The target was a transcriptional regulator protein from Methanohalophilus, possibly a single domain of it: MRRGKLEIMIDILKVVQRTEATKTSIVYKANLNFNRADNYLEALIDQGLIAKASNRYIITNLGAGYLQKMSDVREVLEAPTC

The starting binder was a 68-residue minibinder: NPRVERIRKAERELIRDQKKYAKKRVKEMRKSKGVSKAEIRRFIRKQRAMRRQLARELRKRVRRVLSQ

The predicted pose of the binder on its target:
């Protein structure tokens, strides 16, 4: 079952939130295609959600807020109905 | 439907925050030497496309909730 672009971006943000991460680490931990990883990282940088520092990526305040709001959406979709 | 409203609230906040960031970034780009008007136009178009994609994905999820 293939993840959509939004889920991939969320997975990347989760990796970068836990630790400063290299591209290789992000590719491995977020289960990305290495050739496509640049496209996702560039999109996240363009939106101001992560920043590149030397050979590592860090989450921004805007990125952390994005992740929190998307975690709320995921909770709604996965919550059992009462 | 409270589940749908939570998704739509998140969408509104995400779109608002992204628009605010994009406006701030464009203002900075206009003040920067060496950033062309064409580069600024490309950035604006890219931001709009990303907002449209986000809205489409969240609307799909709303439809899924409503069809259950």
């Amino acid at each position: 079952m293939r993840r959509g672009k939004l889920e991939i971006m969320i997975d990347i943000l989760k990796v970068v939130q836990r630790t400063e991460a290299t591209k290789t680490s992000i590719v491995y931990k977020a289960n990305l295609n290495f050739n496509r990883a640049d496209n996702y990282l560039e999109a996240l940088i363009d939106q101001g959600l992560i920043a590149k520092a030397s050979n590592r990526y860090i989450i921004t305040n805007l990125g952390a807020g994005y992740l929190q709001k998307m975690s709320d959406v995921r909770e709604v979709l996965e919550a059992p109905t009462c | 439907n409270p589940r749908v409203e939570r998704i739509r609230k998140a969408e509104r906040e995400l779109i608002r925050d992204q628009k605010k960031y994009a406006k701030k970034r464009v203002k900075e780009m206009r003040k920067s030497k060496g950033v062309s008007k064409a580069e600024i136009r490309r950035f604006i178009r890219k931001q709009r496309a990303m907002r449209r994609q986000l809205a489409r994905e969240l609307r799909k999820r709303v439809r899924r909730v409503l069809s259950q």

The site was mostly helical, and the binder met it with two helices. The first lay along the target's L62, Y66, K69, M70 and V76 and reached Q47 and G48. The second faced the target's L6, E7, A43, D46, Q47, M70 and L77. All structures and binding effects described here were computed, not measured. Each step mutated the best design so far, called the template.

## Step 1: E13→D and L58→I

Given E13→D and L58→I together, the binder was predicted to bind far worse. E13, in the first helix, had rested against the target's K69, and L58, in the second, against M70. The variant could not be placed with confidence. Aspartate shortens the reach of glutamate, isoleucine branches closer to the backbone than leucine, and both are less comfortable in a helix, so either could have been responsible. Neither was kept.

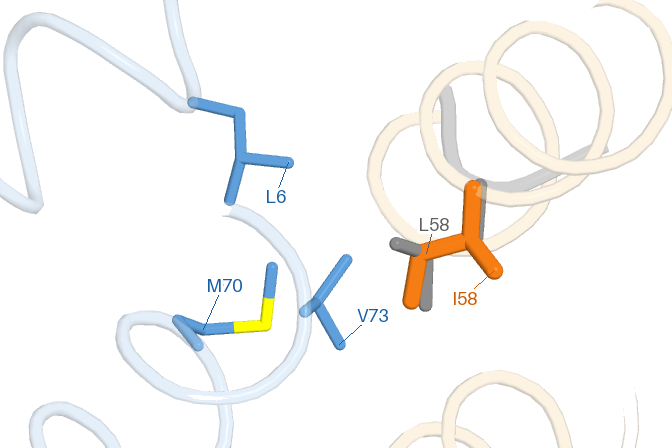
L58→I beside the target's L6, M70 and V73, with the old side chain gray, the new one orange and target residues blue. These views use one predicted model apiece and draw its polar contacts as dashes; some don't hold up in repeat predictions, and the text doesn't count them.

## Step 2: Q47→Y

Swapping in Q47→Y produced a much weaker predicted binder. The binder's Q47, in the second helix, had hydrogen-bonded to the backbone of the target's D46. With tyrosine, no reliable pose emerged. A bulky ring probably could not fit where the slim, flexible amide had reached. Glutamine stayed.

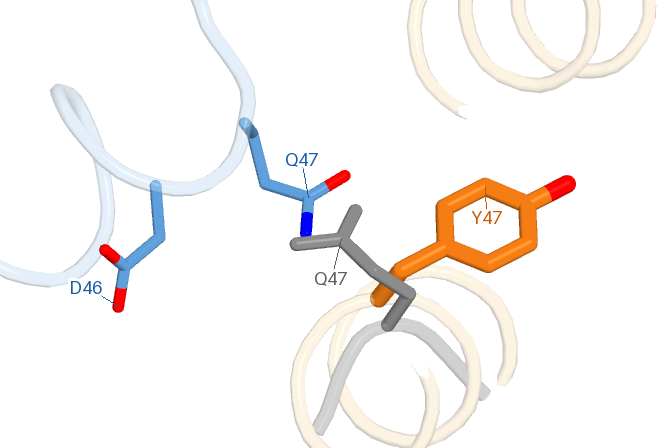
The binder's Q47→Y near the target's D46 and Q47.

## Step 3: Y21→E

Y21→E, in the first helix, strongly disfavored binding in the model. The tyrosine had lain against the target's Q47, G48 and L62, whereas the variant had no dependable placement. Glutamate offers a charge in place of a broad, flat ring, which likely made it a poor cover for this patch. The template was unchanged.

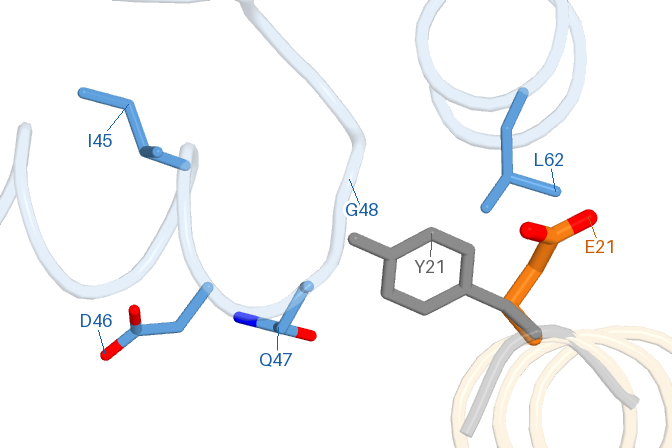
Y21→E, with the variant laid onto the earlier design's pose, near the target's I45, D46, Q47, G48 and L62.

## Step 4: L58→R

With L58→R, the binder was expected to bind far worse. The leucine had made a nonpolar contact with the target's M70, and replacing it left the pose uncertain. Burying a charge against methionine is costly. Together with step 1, this suggested a position particular about polarity and perhaps shape. Leucine was retained.

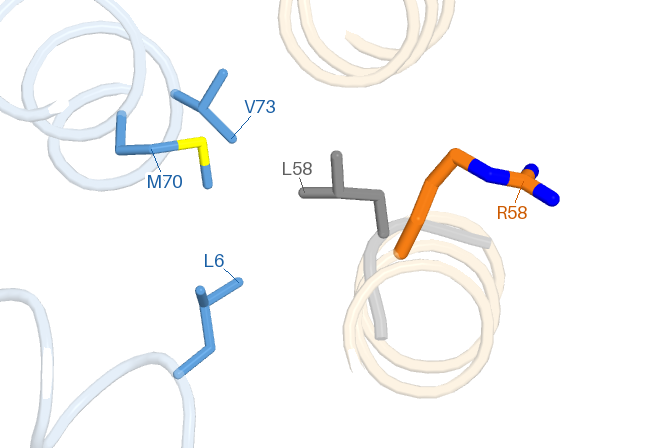
L58→R beside the target's L6, M70 and V73.

## Step 5: A10→I

Swapping in A10→I gave a stronger predicted binder. The alanine, in the first helix, had only grazed the target's K69 and V73, while isoleucine settled against both and against D72. Elsewhere, the binder's Q18 gained a hydrogen bond to the target's Q47, and L14 lost touch with M70. The larger side chain probably filled spare room, and even charged neighbors such as K69 have carbon stems to pack against. This variant became the template.

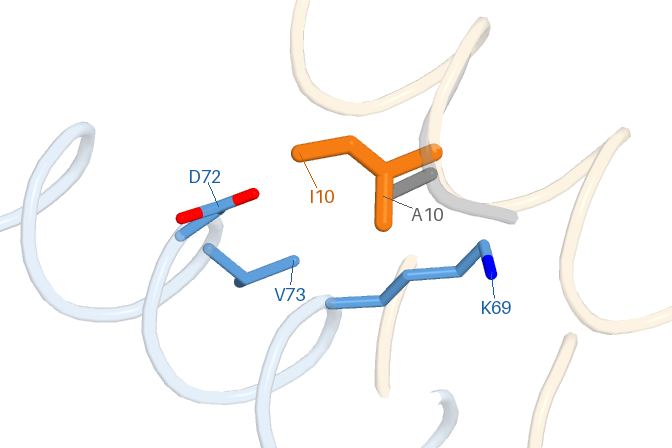
A10→I beside the target's K69, D72 and V73.

## Step 6: Q53→F

Q53→F, in the second helix, favored binding in the prediction. Glutamine had merely brushed the target's K5, but phenylalanine lay against both K5 and L6, plausibly covering nonpolar surface that had been left open. The binder's M50 also reached the target's M9, L54 reached Y66, and the two chains' Q47 residues formed a hydrogen bond. R3 and I7 lost contacts with the target's L77. The mutation joined A10→I in the template.

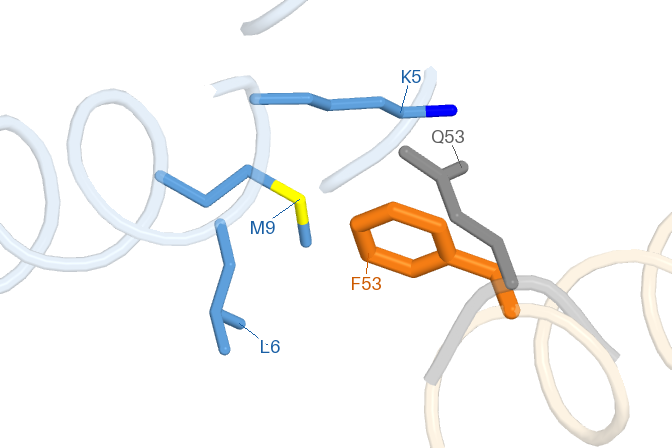
Q53→F beside the target's K5, L6 and M9.

## Step 7: E57→R

Given E57→R, the binder was modelled as binding worse. Both side chains rested on the target's L6, but in the variant the binder's L54 lost Y66 and R61 lost V73. The charge reversal may have unsettled the second helix, since R61 sat one turn away and could repel another arginine. Glutamate stayed.

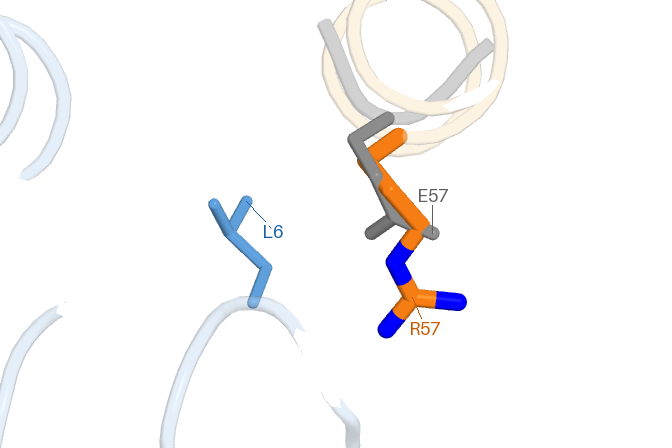
E57→R beside the target's L6.

## Step 8: D17→M

Swapping in D17→M left predicted binding about level with the template. The aspartate, in the first helix, had formed a salt bridge with the target's K69. Methionine instead nestled among L62, G65, Y66 and K69, while the binder's E13 took over the salt bridge and Q18 met Y66. New packing and a substitute charge partner apparently made up for the loss. The mutation was not carried forward.

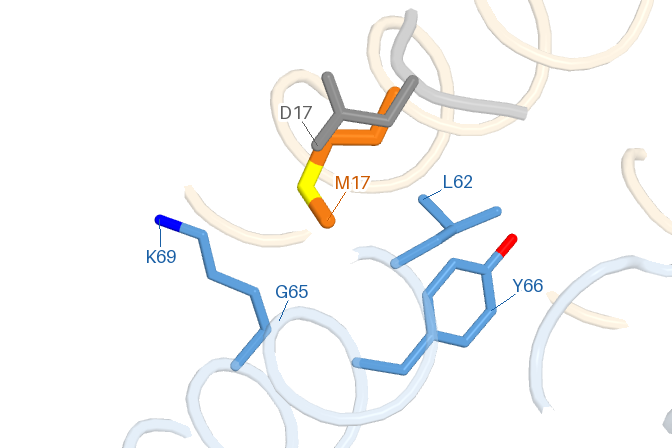
D17→M among the target's L62, G65, Y66 and K69.

## Step 9: E13→Y

E13→Y, at the first helix's contact with the target's K69, disfavored computed binding. Tyrosine leaned on that lysine just as glutamate had, so the contacts did not explain the decline. A long acidic side chain may suit this positive neighbor best, which would also fit the shorter aspartate of step 1. E13 was kept.

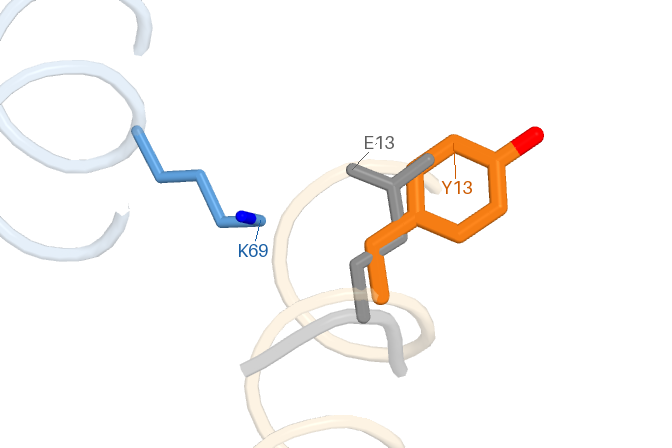
E13→Y beside the target's K69.

## Step 10: R3→K

With R3→K, the binder was predicted to bind much as before. The arginine, at the start of the first helix, had lain on the target's V76 and hydrogen-bonded to its backbone. Lysine still touched V76, added packing on A79, and hydrogen-bonded to the A79 backbone and to T81. Either long, basic side chain seemed able to find partners here. The template kept arginine.

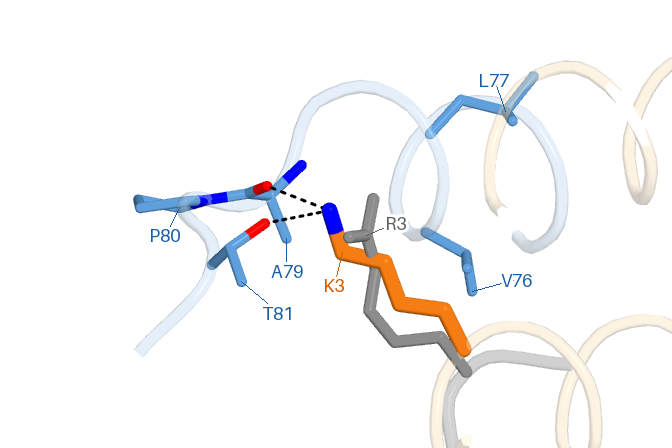
R3→K near the target's V76, L77, A79, P80 and T81.

## Step 11: I7→M and L54→A

Swapping in I7→M and L54→A yielded a far weaker predicted binder. I7, in the first helix, had sat against the target's V76, and L54, in the second, against Y66. No trustworthy pose remained. Alanine could have left a cavity, and flexible methionine could have fitted less snugly than isoleucine, but the effects could not be separated. Both were dropped.

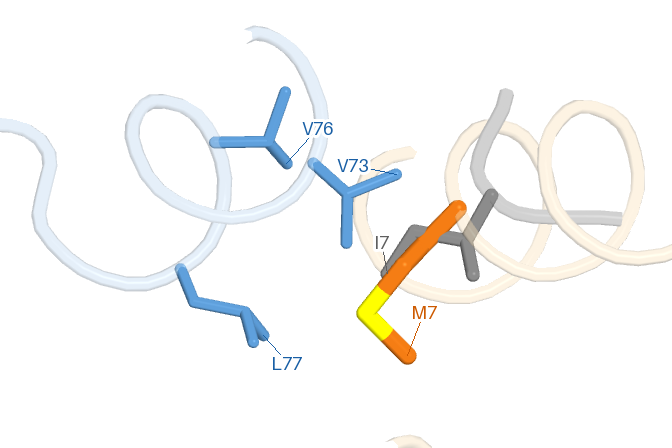
I7→M near the target's V73, V76 and L77.

## Step 12: I7→R and Y21→F

I7→R and Y21→F, both in the first helix, strongly disfavored modelled binding. I7 had touched the target's V76, and Y21 had covered Q47, G48 and L62, but the variant's placement was unreliable. Putting a charge against valine was chemically more drastic than removing a hydroxyl, though this step alone could not assign the blame. The template stood.

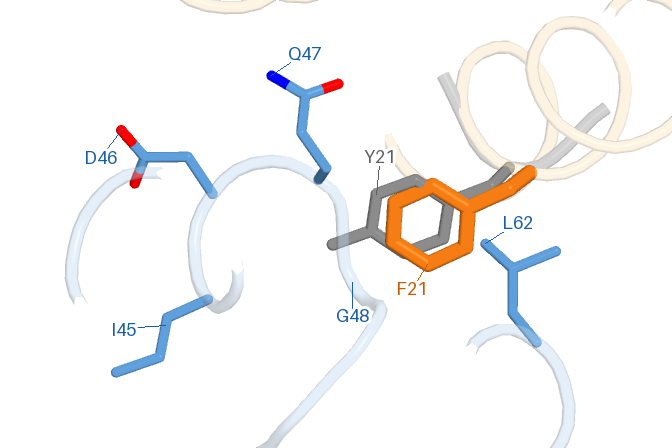
Y21→F near the target's I45, D46, Q47, G48 and L62.

## Step 13: Q68→I

Given Q68→I, the binder was expected to bind worse. This glutamine, in the loop at the binder's C-terminus, had only skimmed the target's L77 and T81, and isoleucine made no lasting contact. So small a change in contacts explained little, though an exposed chain end may prefer a polar residue. Glutamine remained.

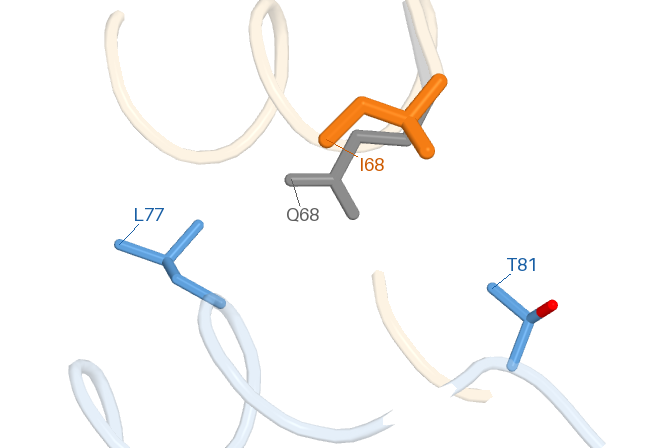
Q68→I near the target's L77 and T81.

## Step 14: R61→H

Swapping in R61→H made for a much weaker predicted binder. The arginine, in the second helix, had stretched across the target's V73 and L77, whereas histidine touched only E7. The binder's R3 picked up contacts with L77 and T81, but D17 lost its salt bridge to K69. Histidine probably lacked the reach, and perhaps the dependable positive charge, to hold the original arrangement. It was rejected.

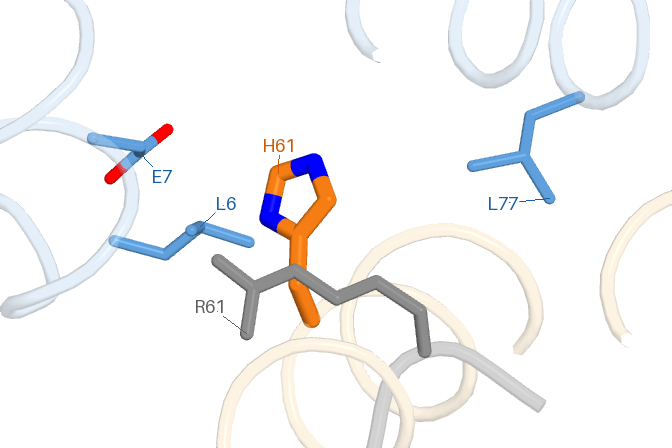
R61→H, with the old binder laid onto the new pose, near the target's L6, E7 and L77.

## Step 15: I15→L and M50→E

I15→L and M50→E together favored predicted binding. Position 15, in the first helix, had no persistent target contact with either residue. In the second helix, M50 had rested on the target's M9 and Q47; glutamate kept the Q47 contact, gave up M9 and formed a salt bridge with K5. Meanwhile, the binder's K46 lost its salt bridge to D46, and the binder's Q47 lost its hydrogen bonds to the target's D46 and Q47.

The new charge pair was a plausible source of the gain, but leucine might also have steadied the helix, and neither mutation was tried alone. Both entered the template.

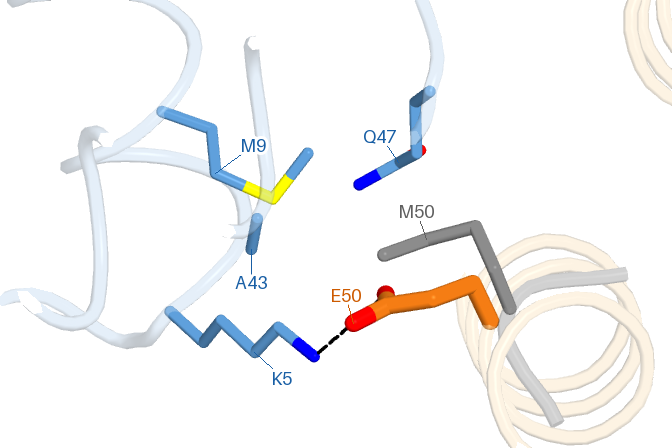
M50→E near the target's K5, M9, A43 and Q47.

## Step 16: R3→K

Given R3→K on this newer template, the binder was again predicted to bind about equally well. Lysine kept the contact with the target's V76, added A79, and moved the backbone hydrogen bond from V76 to A79. The binder's R64 lost its contact with L77. As in step 10, this looked like an even exchange, and arginine stayed.

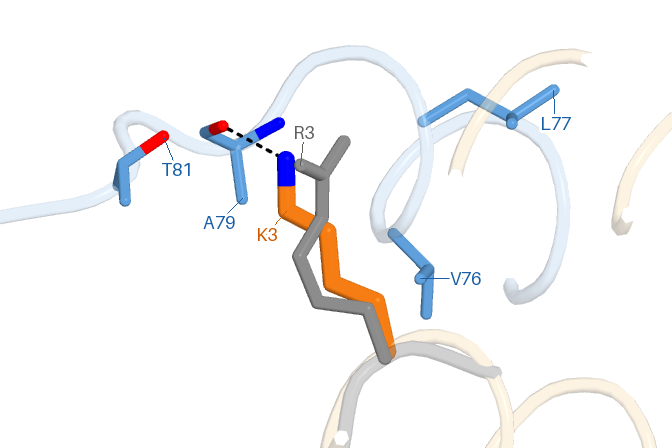
R3→K near the target's V76, L77, A79 and T81.

## Step 17: Y21→F

Swapping in Y21→F alone left predicted binding essentially unchanged. Phenylalanine covered the target's Q47, G48 and L62 as tyrosine had, suggesting that the ring mattered and the hydroxyl did not. This pointed to I7→R as the likely problem in step 12, although the template had changed since then. Tyrosine was retained.

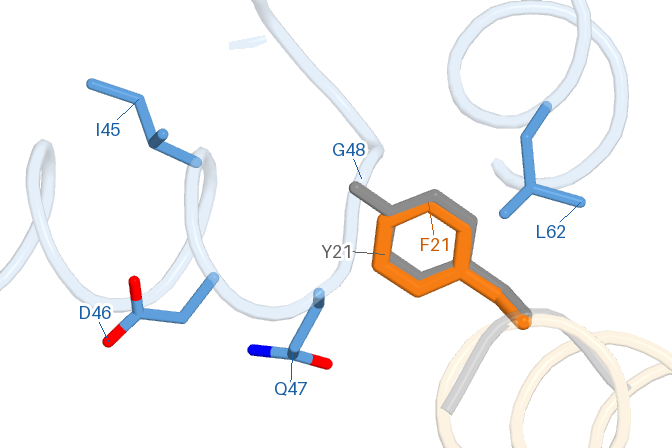
Y21→F beside the target's I45, D46, Q47, G48 and L62.

## What the target favored

The best design came from step 15 and carried A10→I, I15→L, M50→E and Q53→F. It was predicted to bind far better than the starting binder, with a confidently modelled interface.

Its sequence was: NPRVERIRKIERELLRDQKKYAKKRVKEMRKSKGVSKAEIRRFIRKQRAERRFLARELRKRVRRVLSQ

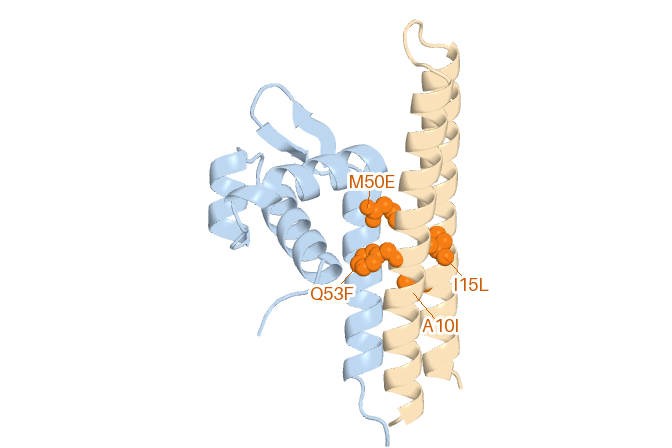
The whole final complex, with the target pale blue, the binder pale orange and side chains that differ from the start as orange spheres.

On the binder's first helix, the predictions favored nonpolar side chains at 7 and 10, with isoleucine meeting the target's V76 and the K69, D72 and V73 patch, respectively. They favored an aromatic ring at 21, over the target's Q47, G48 and L62, and glutamate at 13, beside K69. Position 17 accepted aspartate or methionine, and position 3 arginine or lysine.

On the second helix, they favored phenylalanine at 53 and glutamate at 57 around the target's L6, leucine at 58 against M70, and arginine at 61, which in the final model spanned V73 and L77 and paired with E7. Leucine at 54, on the target's Y66, and glutamate at 50, opposite K5, were supported only by paired mutations.

The predictions argued against charge at 21, 58 and probably 7, tyrosine at 13 or 47, arginine at 57, histidine at 61 and isoleucine at 68. Overall, they favored preserving the existing nonpolar contacts and adding hydrophobic bulk where an interface side chain only just reached the target.